Q: The target is UPF0235 protein COY07_02810, from candidate phyla bacteria: MNTKIVQLIEDLKAKSPLYIRVKVLPKSPKNEVVEVMEDGTYKIRIAAPAEGGKANAELIKFLKKALGANKITILSGKADRLKLIKVT

The starting binder is a nanobody, numbered sequentially along its chain: QVQLQESGGGLVQAGGSLRLSCTVSGRTSSRSIFGWFRQAAGKGREFVAAMIWSSGRTYHTDSVKGRFTISKDSAKNTMYLQMNSLKPEDTAVYYCAHSDSPQAYDFAEAYGNWGQGTQVTVSS

A model of the two together, with the target as the first chain:
Amino acid sequence: MNTKIVQLIEDLKAKSPLYIRVKVLPKSPKNEVVEVMEDGTYKIRIAAPAEGGKANAELIKFLKKALGANKITILSGKADRLKLIKVT
Amino acid sequence: QVQLQESGGGLVQAGGSLRLSCTVSGRTSSRSIFGWFRQAAGKGREFVAAMIWSSGRTYHTDSVKGRFTISKDSAKNTMYLQMNSLKPEDTAVYYCAHSDSPQAYDFAEAYGNWGQGTQVTVSS
């Protein structure tokens, strides 16, 4: 399940906001956290195409539910799939 | 809450050295990261270096690699920035800052606590 984000959920309960780095894999069959990379980046599959902001909207929805967060804000997404995320 | 005080700024000739200090008080955590940022006149704050407090892992921006070294003295709750081979373009107000988001070590908006800043001026 989402065992890869258990520590992040606990950290968010202890302090908000937190900032994380995410690498998005769009056009996937389902939304899932694939791994936590060596630098702490969360690799996340998103069941939406990249174009038209659809992957971003789906990522926000997925993270909000998965983390139990009040708000998910994408602060930087100019890099192709690499995003800086504010979690509140 | 974490509180930060910088010291050690001043006027120095190009090629010279300075050591900045940042005294840390308040509660830290295993996620605590401390960074040095600088702001030249008319510019935004620029990432210089950071250190994860618990592990000592460090990060430096490319323009200061080999010239600046970040370190700490845990007994004194003090972080240092040793600045060698200073150039006029290093002139800025230097800030130390704290965040609980180590993955965003180079992103100023991720830092929630800031010192007052210390002026470093490098004359040619």

Where do they meet?

A: Mostly through the binder's CDR3, which lies against target strand residues Tyr19, Arg21, Leu75 and Leu84 and reaches loop residue Lys15. Binder Arg31, in CDR1, pairs with Asp11 on a target helix. All structures and effects here are computed predictions and may not reflect real binding.

Q: How does Ala110→Tyr change affinity?

A: It probably lowers it. This CDR3 alanine rests against target Tyr19, and with tyrosine no reliable pose emerges. The ring may be too bulky there.

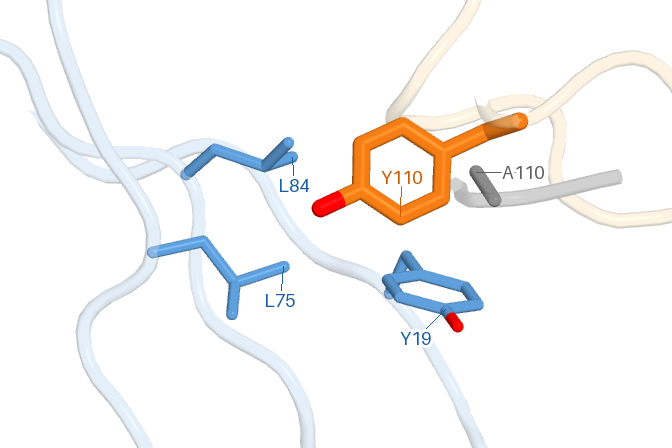
Ala110→Tyr near target Tyr19, Leu75 and Leu84, with the old side chain gray, the new one orange and target residues blue. Each close-up shows one of several predicted models, with close polar atoms joined by dashes; some don't hold up in repeat predictions, and the text doesn't count them.

Q: Would Phe107→Tyr leave binding unaffected?

A: No, predicted binding rises, making this the running best. The CDR3 ring keeps target Leu75 and Leu84 and adds Tyr19, so this patch seems to suit an aromatic with a polar tip. Binder Gln103 gains a hydrogen bond to target Asp39's backbone, while binder Asp100 loses its salt bridge to target Lys15.

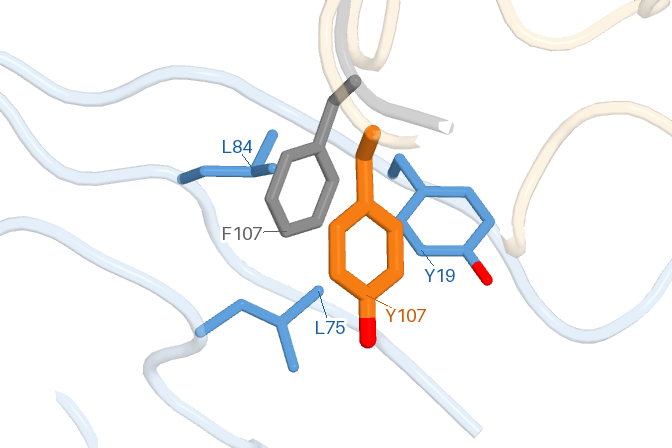
Phe107→Tyr beside target Tyr19, Leu75 and Leu84.

Q: What is the verdict on Asp100→Phe?

A: Unfavourable; predicted binding goes down. This CDR3 aspartate now only grazes target Lys15, yet phenylalanine leaves the pose uncertain. So faint a contact hardly explains the loss.

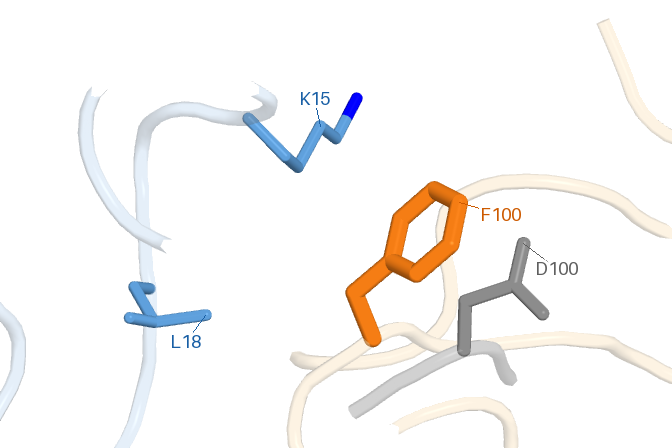
Asp100→Phe near target Lys15 and Leu18.

Q: What is the expected effect of Ala110→Pro?

A: It is expected to diminish binding. Proline still meets target Tyr19, and binder Glu109 gains a salt bridge to target Lys86, but binder Tyr107 loses its contact with Tyr19. The rigid residue may distort the loop.

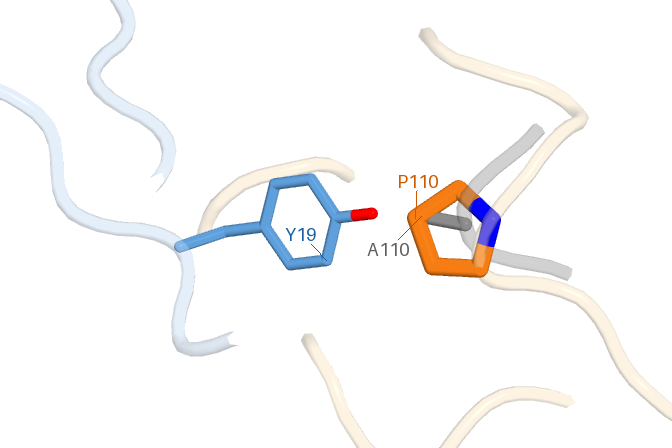
Ala110→Pro beside target Tyr19.

Q: How does Gln103→Phe change affinity?

A: It probably lowers it sharply. This CDR3 glutamine lies against target Ile20, bonds through its backbone to target Arg21, and hydrogen-bonds to target Asp39's backbone. Phenylalanine gives no dependable pose, perhaps because its side chain is bulkier and cannot hydrogen-bond.

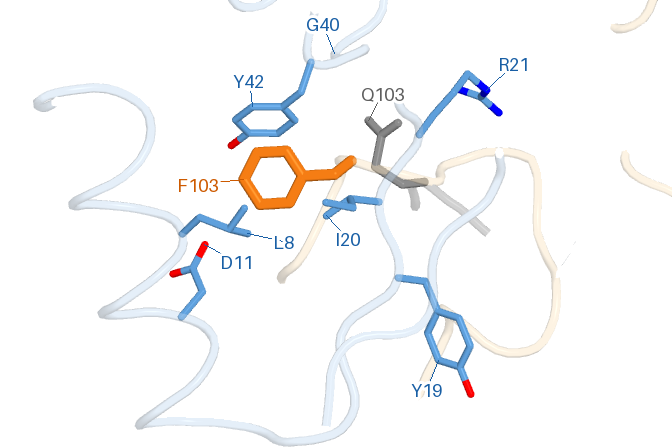
Gln103→Phe among target residues including Ile20, Arg21 and Tyr42.

Q: Would Pro102→Ile + Ala110→Ser leave binding unaffected?

A: No, predicted binding rises, and both join the running best. In CDR3, Pro102 has no stable contact, whereas Ile102 sits on target Gly40 and forms a backbone hydrogen bond with target Tyr42, possibly using the amide hydrogen proline lacks. Ser110 only brushes target Tyr19.

The pose shifts: binder Gln103 gives up its earlier contacts, while in CDR2, Arg57 pairs with target Glu38 and Tyr59 meets target Asp39. Neither mutation can be credited alone.

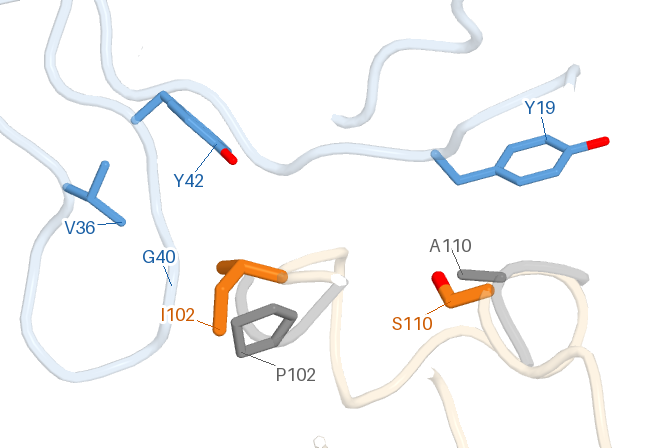
Pro102→Ile + Ala110→Ser near target Tyr19, Gly40 and Tyr42, with the old binder laid onto the new pose.

Q: What is the verdict on Tyr105→Asn + Ser110→Gly?

A: Strongly unfavourable; predicted binding falls steeply. The pair removes a CDR3 ring lying against target Asp39 and a light touch on target Tyr19, and the pose becomes unreliable. Lost packing or a floppier loop could be responsible.

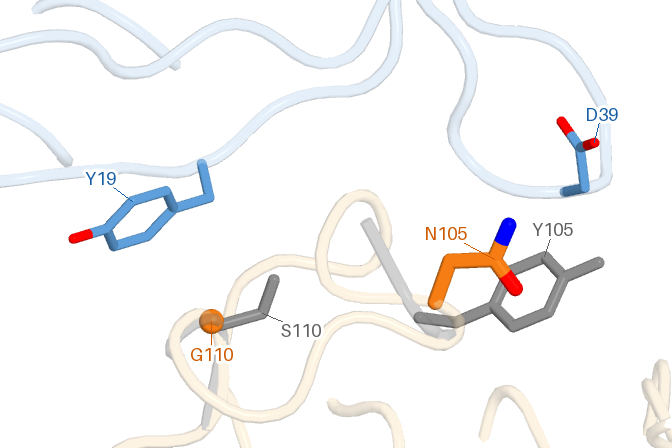
Tyr105→Asn + Ser110→Gly near target Tyr19 and Asp39, with the variant laid onto the earlier pose.

Q: What is the expected effect of Ser101→Val?

A: It is expected to diminish binding. Valine keeps this CDR3 position's contact with target Asp11 and adds Lys15, but binder Gln103 leaves target Tyr19 and binder Ala104 trades target Arg21 for Ile20. A branched, nonpolar group may sit poorly between these charges.

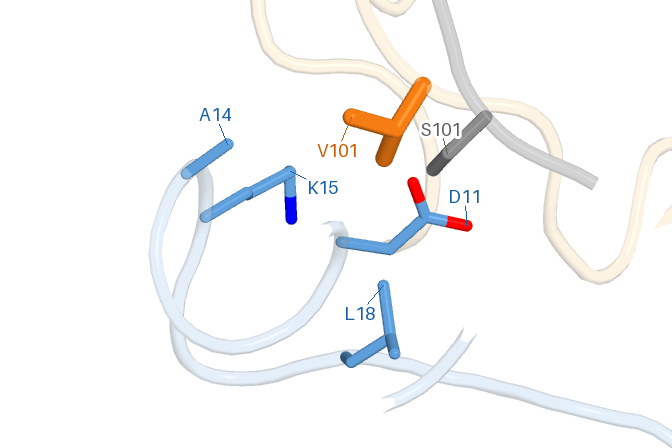
Ser101→Val beside target Asp11, Ala14, Lys15 and Leu18.

Q: How does Tyr59→Asn + Tyr107→Asn change affinity?

A: It probably lowers it greatly. Binder Tyr59 lies on target Asp39, and binder Tyr107 covers target Tyr19, Leu75 and Leu84. Without both rings no convincing pose forms, though this step cannot apportion the loss.

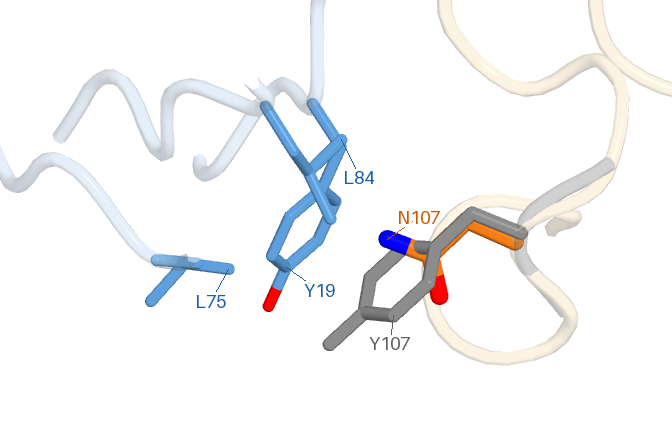
Tyr107→Asn near target Tyr19, Leu75 and Leu84, with the variant laid onto the earlier pose.

Q: Would Tyr107→Asn alone leave binding unaffected?

A: No, predicted binding drops. Asparagine loses target Leu75 and only skims Tyr19 and Leu84, although binder Glu109 gains a hydrogen bond to Tyr19. It seems too small and polar for this patch. The drop is milder than the pair's, suggesting binder Tyr59 also contributes.

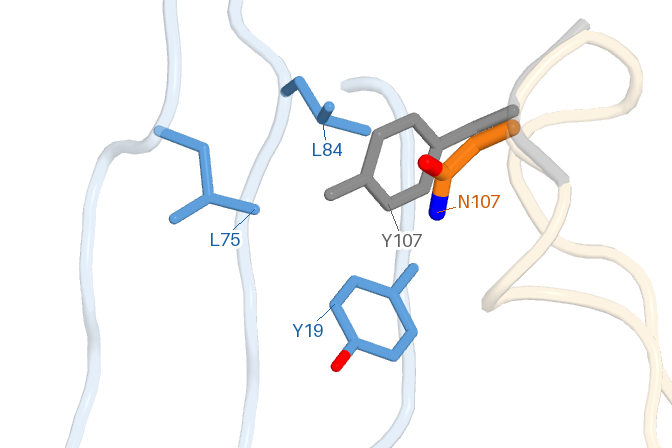
Tyr107→Asn beside target Tyr19, Leu75 and Leu84.

Q: What is the verdict on Ala104→Asn?

A: Strongly unfavourable; predicted binding goes far down. This CDR3 alanine shares a backbone-to-backbone hydrogen bond with target Tyr19 and nestles against Arg21. Asparagine yields no settled pose, perhaps because so close an approach leaves little room.

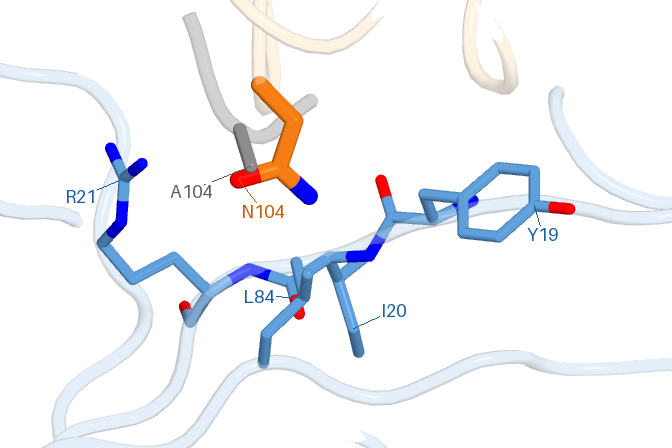
Ala104→Asn near target Tyr19, Ile20, Arg21 and Leu84.

Q: What is the expected effect of Arg57→Asn?

A: It is expected to enhance binding, and enters the running best. The binder's arginine forms a salt bridge with target Glu38, which asparagine scarcely reaches. The contacts do not explain the gain, but that bridge appears dispensable.

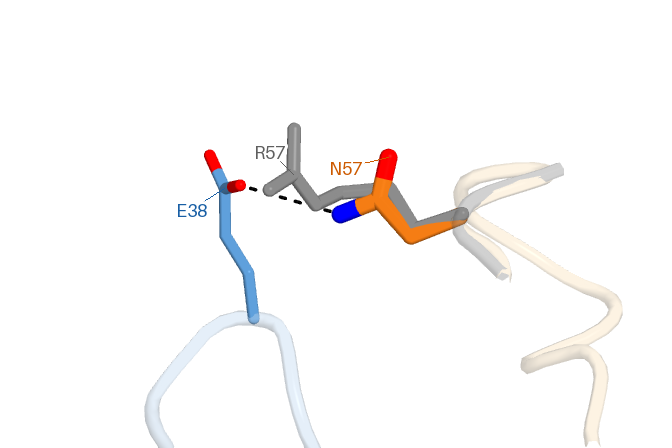
Arg57→Asn beside target Glu38.

Q: How does Gly112→Asp change affinity?

A: It probably lowers it. This CDR3 position goes from grazing target Lys15 to forming a salt bridge with it, but binder Ile102 loses its backbone bond to target Tyr42. That bond may be worth more than the charge pair.

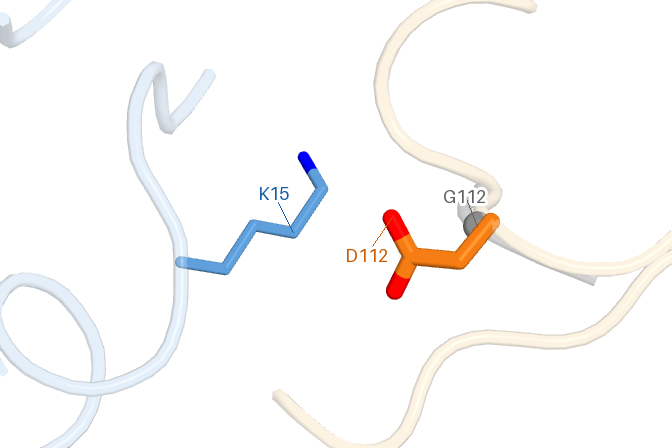
Gly112→Asp beside target Lys15.

Q: Would Asp100→Thr leave binding unaffected?

A: No, predicted binding drops sharply. Binder Asp100 has no lasting target contact here. Threonine hydrogen-bonds to target Lys15, but the bond between binder Ile102 and target Tyr42 disappears again. Since phenylalanine also fares badly, aspartate may help shape the loop.

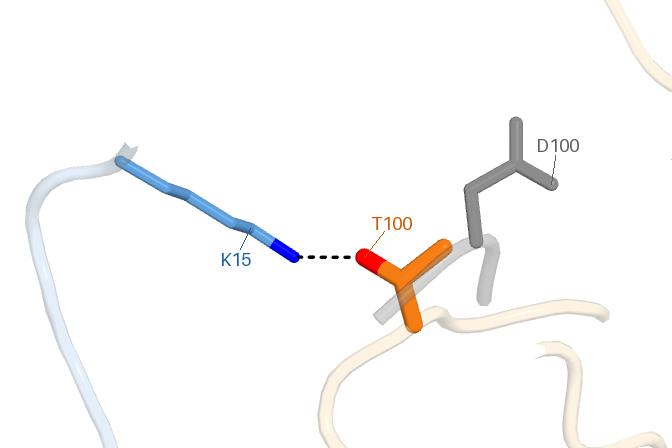
Asp100→Thr near target Lys15, with the old binder laid onto the new pose.

Q: What is the verdict on Tyr105→Phe?

A: Strongly unfavourable; predicted binding falls a long way. The binder's tyrosine lies against target Asp39, and removing just its hydroxyl leaves no trustworthy pose. A polar tip may suit this acidic neighbour, though packing alone does not explain so large an effect.

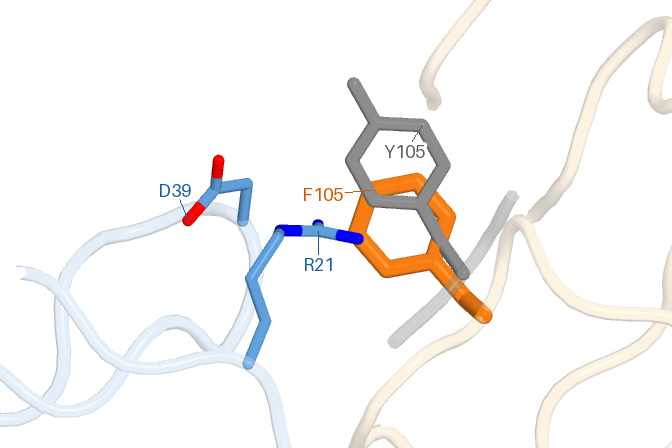
Tyr105→Phe near target Arg21 and Asp39.

Q: What is the expected effect of Ile52→Phe?

A: It is expected to enhance binding, and is kept. This CDR2 isoleucine hardly reaches target Glu38 and Asp39, whereas phenylalanine settles against Asp39 and Gly40. A flat ring plausibly fits the backbone that glycine leaves exposed.

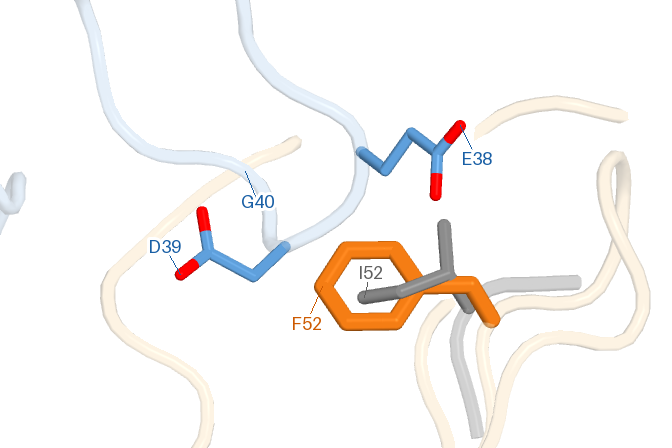
Ile52→Phe beside target Glu38, Asp39 and Gly40.

Q: Which design is best overall?

A: The one carrying Ile52→Phe + Arg57→Asn + Pro102→Ile + Phe107→Tyr + Ala110→Ser, with a confidently modelled interface and far better predicted binding than the start: QVQLQESGGGLVQAGGSLRLSCTVSGRTSSRSIFGWFRQAAGKGREFVAAMFWSSGNTYHTDSVKGRFTISKDSAKNTMYLQMNSLKPEDTAVYYCAHSDSIQAYDYAESYGNWGQGTQVTVSS

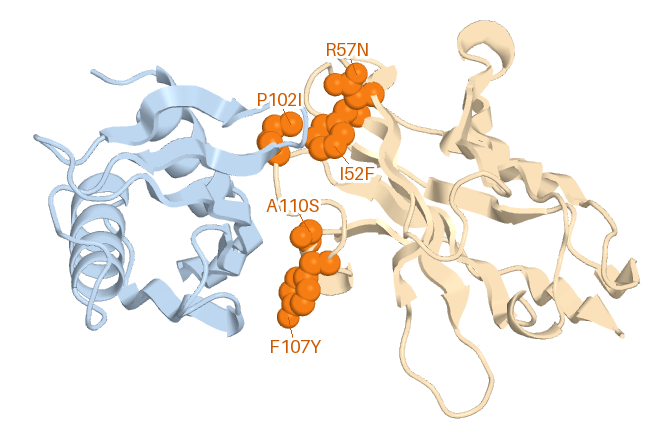
The final complex, with the target pale blue, the binder pale orange and side chains that differ from the start as orange spheres.

Q: What does this target want from a binder?

A: The predictions favour a CDR3 held close by backbone hydrogen bonds, from Ile102 to target Tyr42 and from a small Ala104 to target Tyr19. Around these, the binder's polar Gln103 bonds to target Tyr19's backbone and Ser101 rests on target Asp11. Binder Asp106 and Arg31 pair with target Arg21 and Asp11, though neither is tested by mutation.

Aromatics are favoured on two patches: binder Tyr107 over target Tyr19, Leu75 and Leu84, and binder Phe52, Tyr59 and Tyr105 along the target's Asp39–Gly40 loop. At binder positions 105 and 107, tyrosine outperforms phenylalanine.

The predictions disfavour larger side chains at binder positions 101, 103 and 104, tyrosine or proline at 110, and replacing Asp100. They also caution against chasing charged partners: neutral Asn57 beats an arginine bridged to target Glu38, and each new contact with target Lys15 comes with weaker predicted binding.